Side-chain changes in a minibinder against sigma-24

The target is the bacterial RNA polymerase subunit sigma-24, one of the sigma factors that direct the polymerase to promoters. The site is a mostly helical surface with flanking loops, where aromatic and aliphatic side chains lie beside charged ones.

Target sequence: MSPAVRTDEELMELYRKGSRDAFEELFARHHGKVIHFAYRMTGDQARAEEAAQETFLRIARAAFTWQPKAKFSTWMYTVARRTTLNFLRDEKEEGDKVPIPPGEEAWDGSPALQLRGPNALNPEEMAWSSEIQERFVEALQRLPETCRAAFVLNRGDGLSYEEVATVLGITTQAVKSRIFRAREMLMESLSGLLP

Starting binder sequence: MDEKLLFKVKAFLFIVKTLIYGADKKFLKKVYKAALKGKATKEFLEKEILKYYKKLKDPADKKILSRRASGKLSYFAGPGYNFSKFAKKKLGQ

A model of the two together, with the target as the first chain:
Amino acid sequence: MSPAVRTDEELMELYRKGSRDAFEELFARHHGKVIHFAYRMTGDQARAEEAAQETFLRIARAAFTWQPKAKFSTWMYTVARRTTLNFLRDEKEEGDKVPIPPGEEAWDGSPALQLRGPNALNPEEMAWSSEIQERFVEALQRLPETCRAAFVLNRGDGLSYEEVATVLGITTQAVKSRIFRAREMLMESLSGLLP
Amino acid sequence: MDEKLLFKVKAFLFIVKTLIYGADKKFLKKVYKAALKGKATKEFLEKEILKYYKKLKDPADKKILSRRASGKLSYFAGPGYNFSKFAKKKLGQ
């Protein structure tokens, strides 16, 4: 196997010790996933890119206090969901964001933001028309947030029911219920996509 | 090739892939290829969808597939087509 593969947790530790390369690798592994998640949660590409940027800024800052009780990816999605929720709720309260210290990369043209996630989708999804995907994302917006998040995390991003329960702060039984309801509502909303 | 039919088949397959857990990649690919060649007839779809239906174990997945199949096949078979009724007859239920 490749001798260069490190776990996300190992990369976080290297970043805490000063390795910018370690954080760049974490970003490369996960940025597209966060954009994909945020797009399905918000329905808006620009907002998704903003949420992904903020998510990774928060991860970079939190690296100095992070204690790995769960997998990095589970924690990452917790931060991403909270960030996305703030964007959705705080459109009326523009300023409740955690401040970014001066001198952190406020460079908005970061390569990660410019990567808009061309590799965020599997090859099969790359073959689908943009109209089908847009209709699906529109249908997702009709779901209550916890149903939408549970479905997207589990079905879209592959988190287990237990991992989704951790991200959402609910029981695994509630996750199952949320996903069942999401599938029912999506089936109804998407009835018009088929002839 | 009929682009409208291909789009409708793509939409059907996307929904099946997205809403049915453990979607069978062989099924998706076979139906997609048939649609590209103009060979996704009613009989072909009934046969392939039934094969896939029999493999599903989760009742929620079966419900989703049968509803989507009923909608898709009514395009060919007319209003009122019911895939669940067809499947029960073929499986002796």

The binder has 93 residues, so every residue numbered above 100 here is the target's. Each variant is made from the parent, meaning the best design so far, and judged against it. All structures and outcomes come from computational prediction, and none is measured.

The first variant combines F12Y in helix 1 with A60T in helix 4. F12 has no consistent target partner, and A60 only grazes R183. The pair is predicted to bind far more weakly, and no reliable binding mode emerges. Such sparse contacts do not explain the loss, and either mutation could be responsible.

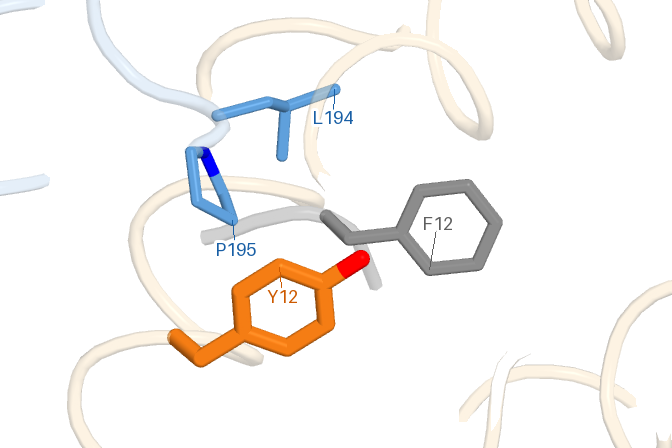
F12Y is overlaid on the parent's pose near L194 and P195, with the old side chain gray, the new one orange and target residues blue. Only one of the repeated predictions is pictured each time, with dashes for its possible hydrogen bonds; the text goes by what most predictions agree on, which may be fewer bonds.

T18M changes a helix 1 threonine that rests against F136 and F151 and hydrogen-bonds to R155 through its backbone. The mutation is predicted to diminish binding sharply, leaving the binder's placement uncertain. Methionine is probably too long for a space that accommodates the short, branched threonine.

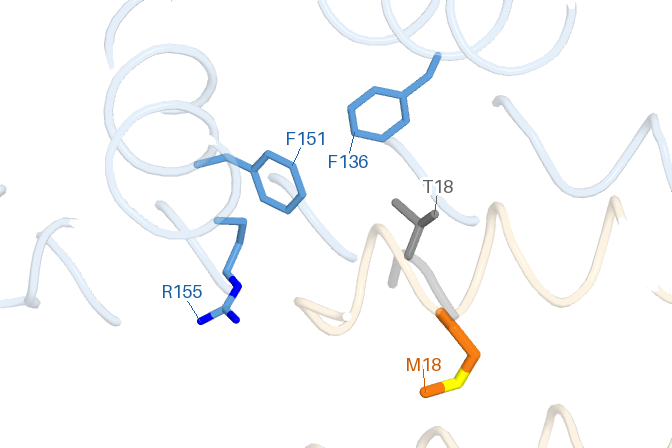
T18M is shown with target residues F136, F151 and R155.

In the loop after helix 1, I20M replaces a residue that brushes R155 and R183. Predicted binding is about the same, so the parent stays. The M20 backbone hydrogen-bonds to R155 and I15 reaches M187, but the salt bridges from K63 to E184 and R67 to E188 disappear. The gains and losses may cancel.

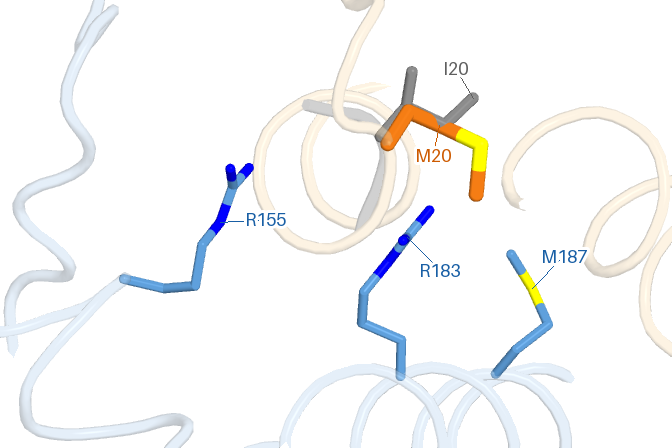
I20M is shown with target residues R155, R183 and M187.

The next variant pairs L19D with R68H. L19, in helix 1, nestles against F151, L186 and M187, while R68, in helix 4, hydrogen-bonds to the M187 backbone. This is a much poorer predicted binder, with no dependable docking arrangement. Burying a carboxylate among nonpolar groups is a likely cause, although the histidine's share cannot be separated.

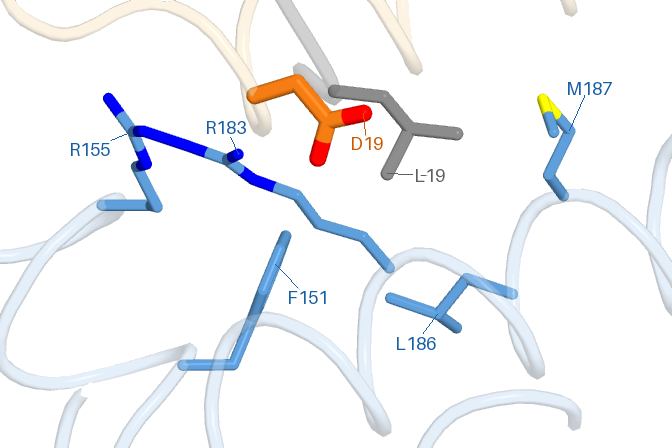
L19D is shown among target residues F151, R155, R183, L186 and M187.

F14I alters a helix 1 residue whose ring lies against W128, I132 and F136. The variant underperforms in silico. I14 keeps W128 and I132 but loses F136, which suggests that hydrophobicity alone is insufficient and that the ring's reach matters.

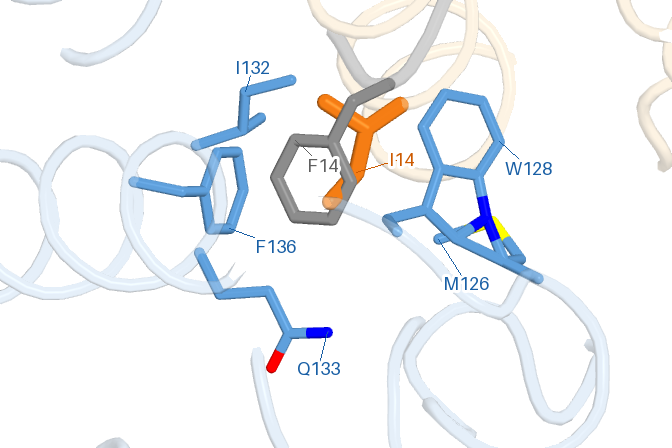
F14I is shown with target residues including W128, I132 and F136.

K8L puts leucine in place of a helix 1 lysine that skims L194 and P195, at the target's C-terminal end. It is predicted to destabilize the complex severely, and the binder cannot be placed with confidence. The lysine's faint contacts offer no clear explanation.

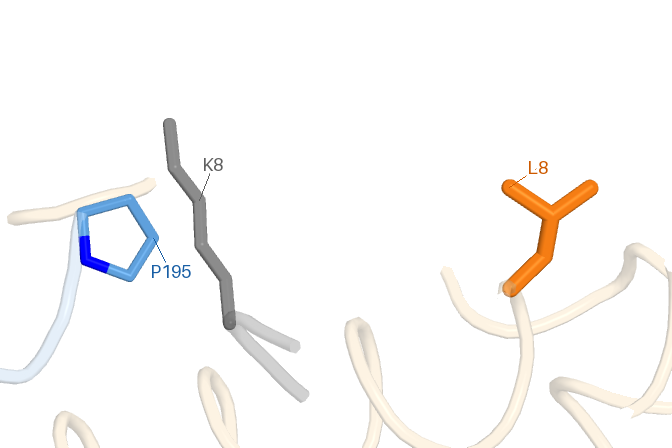
K8L is overlaid on the parent's pose beside target residue P195.

K8I exchanges the same lightly engaged lysine for isoleucine. This variant is also predicted to bind far more weakly, again without a trustworthy pose. Neither branched aliphatic residue suits position 8 in this parent, despite the nonpolar neighbors.

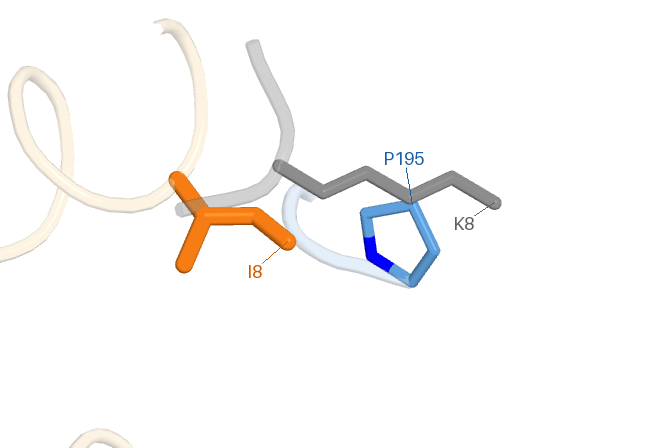
K8I is shown beside target residue P195.

In helix 4, K72L replaces a lysine in marginal contact with P195. The mutation is predicted to boost binding, and this variant becomes the parent. L72 itself only grazes L194, but F7 gains L193 and K10 gains a hydrogen bond to the A127 backbone, while Y21 loses one to N154. The benefit may come indirectly, from a shift in how the binder sits.

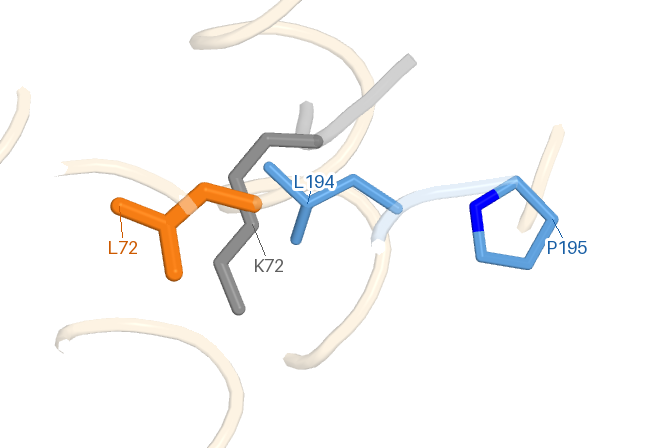
K72L is shown with target residues L194 and P195.

K8F and Y21P come together. In the current parent, K8 leans on L194 and the loop residue Y21 on R155. The variant outperforms its parent in silico, and both mutations carry forward. F8 spreads across L193, L194 and P195, P21 retains R155, and A11 moves from L194 to L193. A flat ring may cover this patch in a way that leucine and isoleucine cannot, though those were tested in a different parent. Proline may also stiffen the loop, so neither mutation can take sole credit.

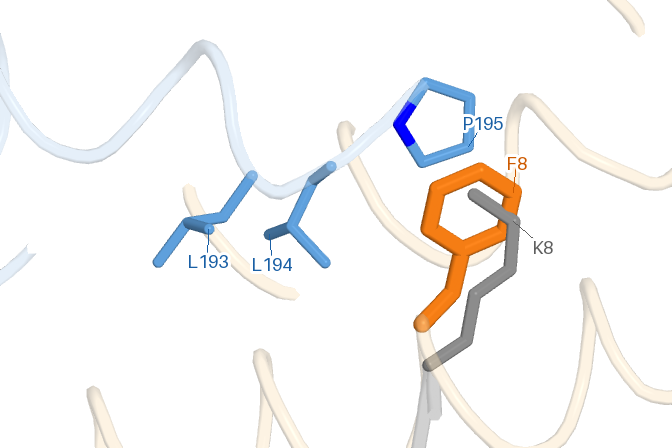
K8F is shown with target residues L193, L194 and P195.

L50F enlarges a helix 3 residue that makes no lasting contact with the target. Predicted binding is essentially unchanged, and the mutation is not kept. F50 also stays off the interface, which probably explains the neutral result.

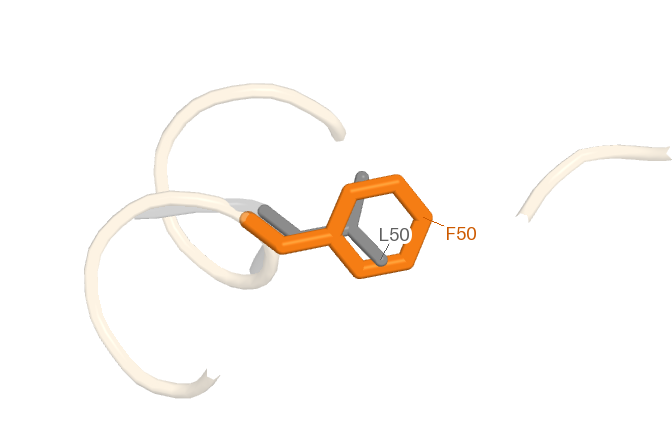
L50F is shown with no target residue close enough to draw.

Another variant joins L19F to D61L. L19 sits against F151, L186 and M187, with backbone hydrogen bonds to R155 and R183, and D61 in helix 4 forms a salt bridge with R183. Together the mutations are predicted to diminish binding greatly. F19 adds contacts with R183 and L190, but its backbone hydrogen bonds vanish, L61 disengages, and I15 loses L190. Crowding by the ring, loss of the charge pair, or both could be responsible. A side chain that touches more residues does not necessarily fit better.

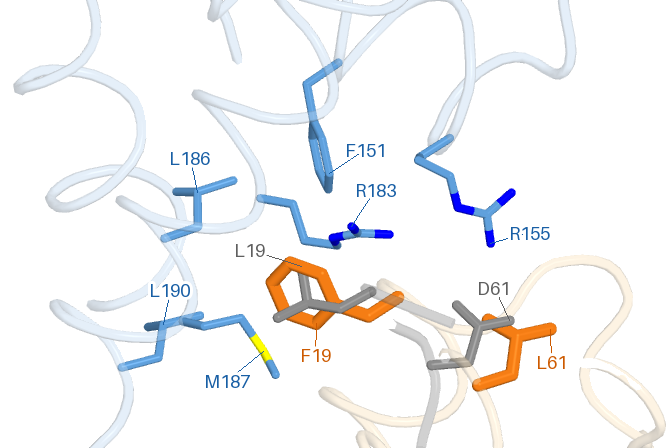
L19F and D61L are shown with target residues including F151, R183, M187 and L190.

R68A trims a helix 4 arginine that hydrogen-bonds to the M187 backbone and lies along M187, S191 and L194. The variant is predicted to bind more tightly and becomes the parent. A68 hardly reaches the target, but I15 now meets M187 and L194, and I64 shifts from M187 to R183. Removing the long side chain plausibly lets helix 1 settle against the nonpolar surface.

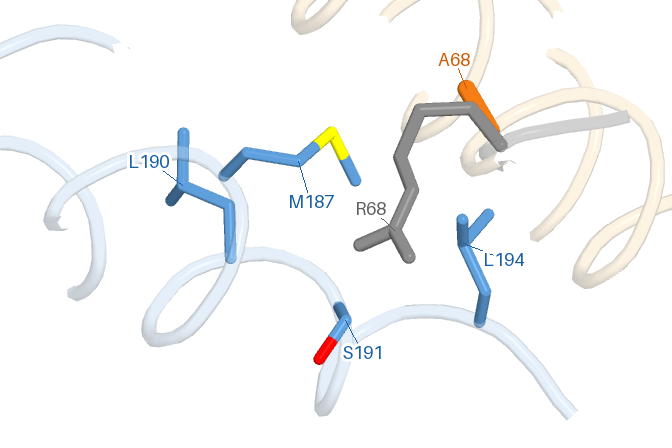
R68A is shown with target residues M187, L190, S191 and L194.

K10E and K63R change two lysines: K10 in helix 1 hydrogen-bonds to the A127 backbone, and K63 in helix 4 pairs with E184. The variant performs about like the parent in silico and is set aside. E10 contacts W128 and I132 and hydrogen-bonds to the S129 backbone, while R63 loses the salt bridge. These polar contacts may offset each other or simply contribute little.

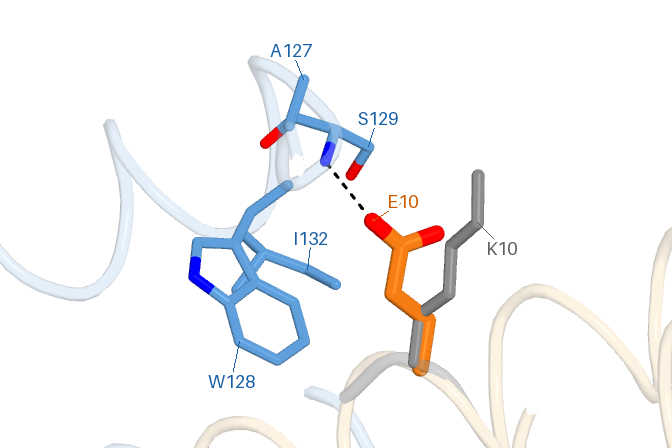
K10E is shown with target residues A127, W128, S129 and I132.

I20L revisits the loop isoleucine, whose backbone now hydrogen-bonds to R155. The result is a comparable predicted binder, and the parent stands. L20 preserves that bond, Y32 gains one to the A127 backbone, and P21 loses R155. As with methionine, the side chain probably matters little because the contact runs through the main chain.

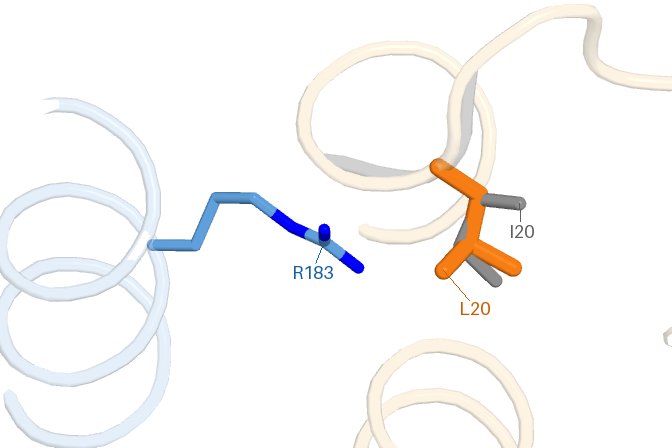
I20L is shown near target residue R183.

F12R places a charge at a helix 1 position that now lightly touches L194. It is predicted to destabilize the complex. R12 hydrogen-bonds to the P195 backbone and some contacts appear elsewhere, but F8 loses L193 and L194, and A11 loses L193. The new interactions apparently do not repay the disturbed hydrophobic packing.

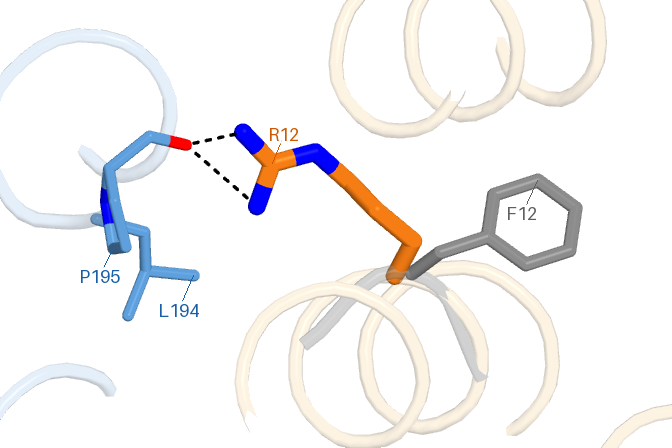
F12R is shown with target residues L194 and P195.

K63R now appears alone, replacing the lysine that pairs with E184. Predicted binding holds level, and the parent is retained. R63 only skirts F180 and E184, so this salt bridge seems dispensable.

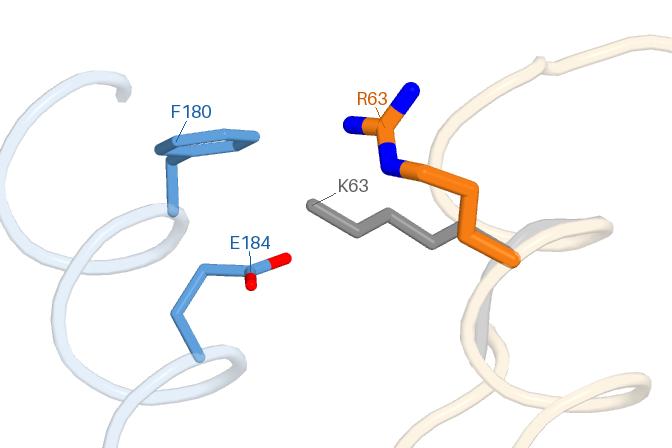
K63R is shown with target residues F180 and E184.

D58S removes the charge from a loop residue in glancing contact with R183. The variant neither outperforms nor underperforms in silico and is not adopted. S58 has no persistent target partner, suggesting that the original contact adds little.

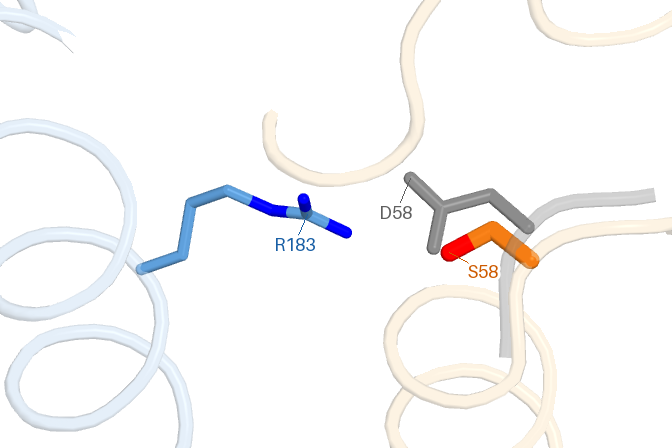
D58S is shown near target residue R183.

K10Q is combined with Y32F. K10 donates its hydrogen bond to the A127 backbone, and Y32 in helix 2 rests on M126. The variant is predicted to bind about as tightly as the parent, which stays. Q10 keeps only faint contacts, while F32 still meets M126. Neither the lysine's hydrogen bond nor the tyrosine's hydroxyl appears essential.

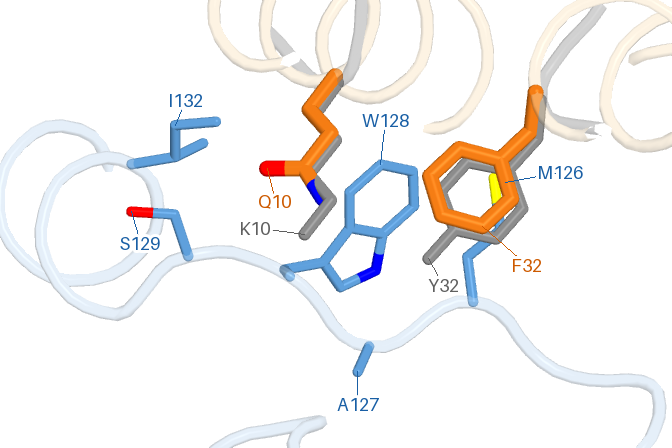
K10Q and Y32F are shown with target residues M126, A127, W128, S129 and I132.

The best design overall carries K8F, Y21P, R68A and K72L. It is a far better predicted binder than the start, and its interface is modelled with confidence.

Final binder sequence: MDEKLLFFVKAFLFIVKTLIPGADKKFLKKVYKAALKGKATKEFLEKEILKYYKKLKDPADKKILSRAASGLLSYFAGPGYNFSKFAKKKLGQ

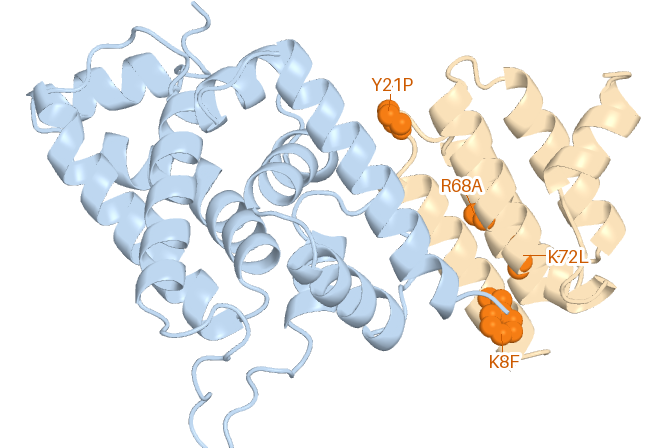
The whole final complex is shown with the target pale blue, the binder pale orange and side chains that differ from the start as orange spheres.

Against this target, the predictions favor a closely fitted hydrophobic face on helix 1. F7, A11, L13 and I15 help cover the surface from W128 and I132 to L190 and L193, although none is varied here. Position 14 does better with a ring that reaches F136, position 18 with compact threonine, and position 19 apparently with leucine, whose replacements come only in pairs. Phenylalanine at 8, together with proline at 21, is favored for covering L193 to P195.

On helix 4, the predictions prefer small alanine at 68 and nonpolar leucine at 72. The best design also keeps backbone hydrogen bonds to R155 and salt bridges from D61 to R183 and R67 to E188, while positions 10, 20, 32, 50, 58 and 63 tolerate the substitutions tried. The changes to avoid are methionine at 18, isoleucine at 14, arginine at 12, branched aliphatic residues at 8 (at least in the starting binder), and probably charge or extra bulk at 19.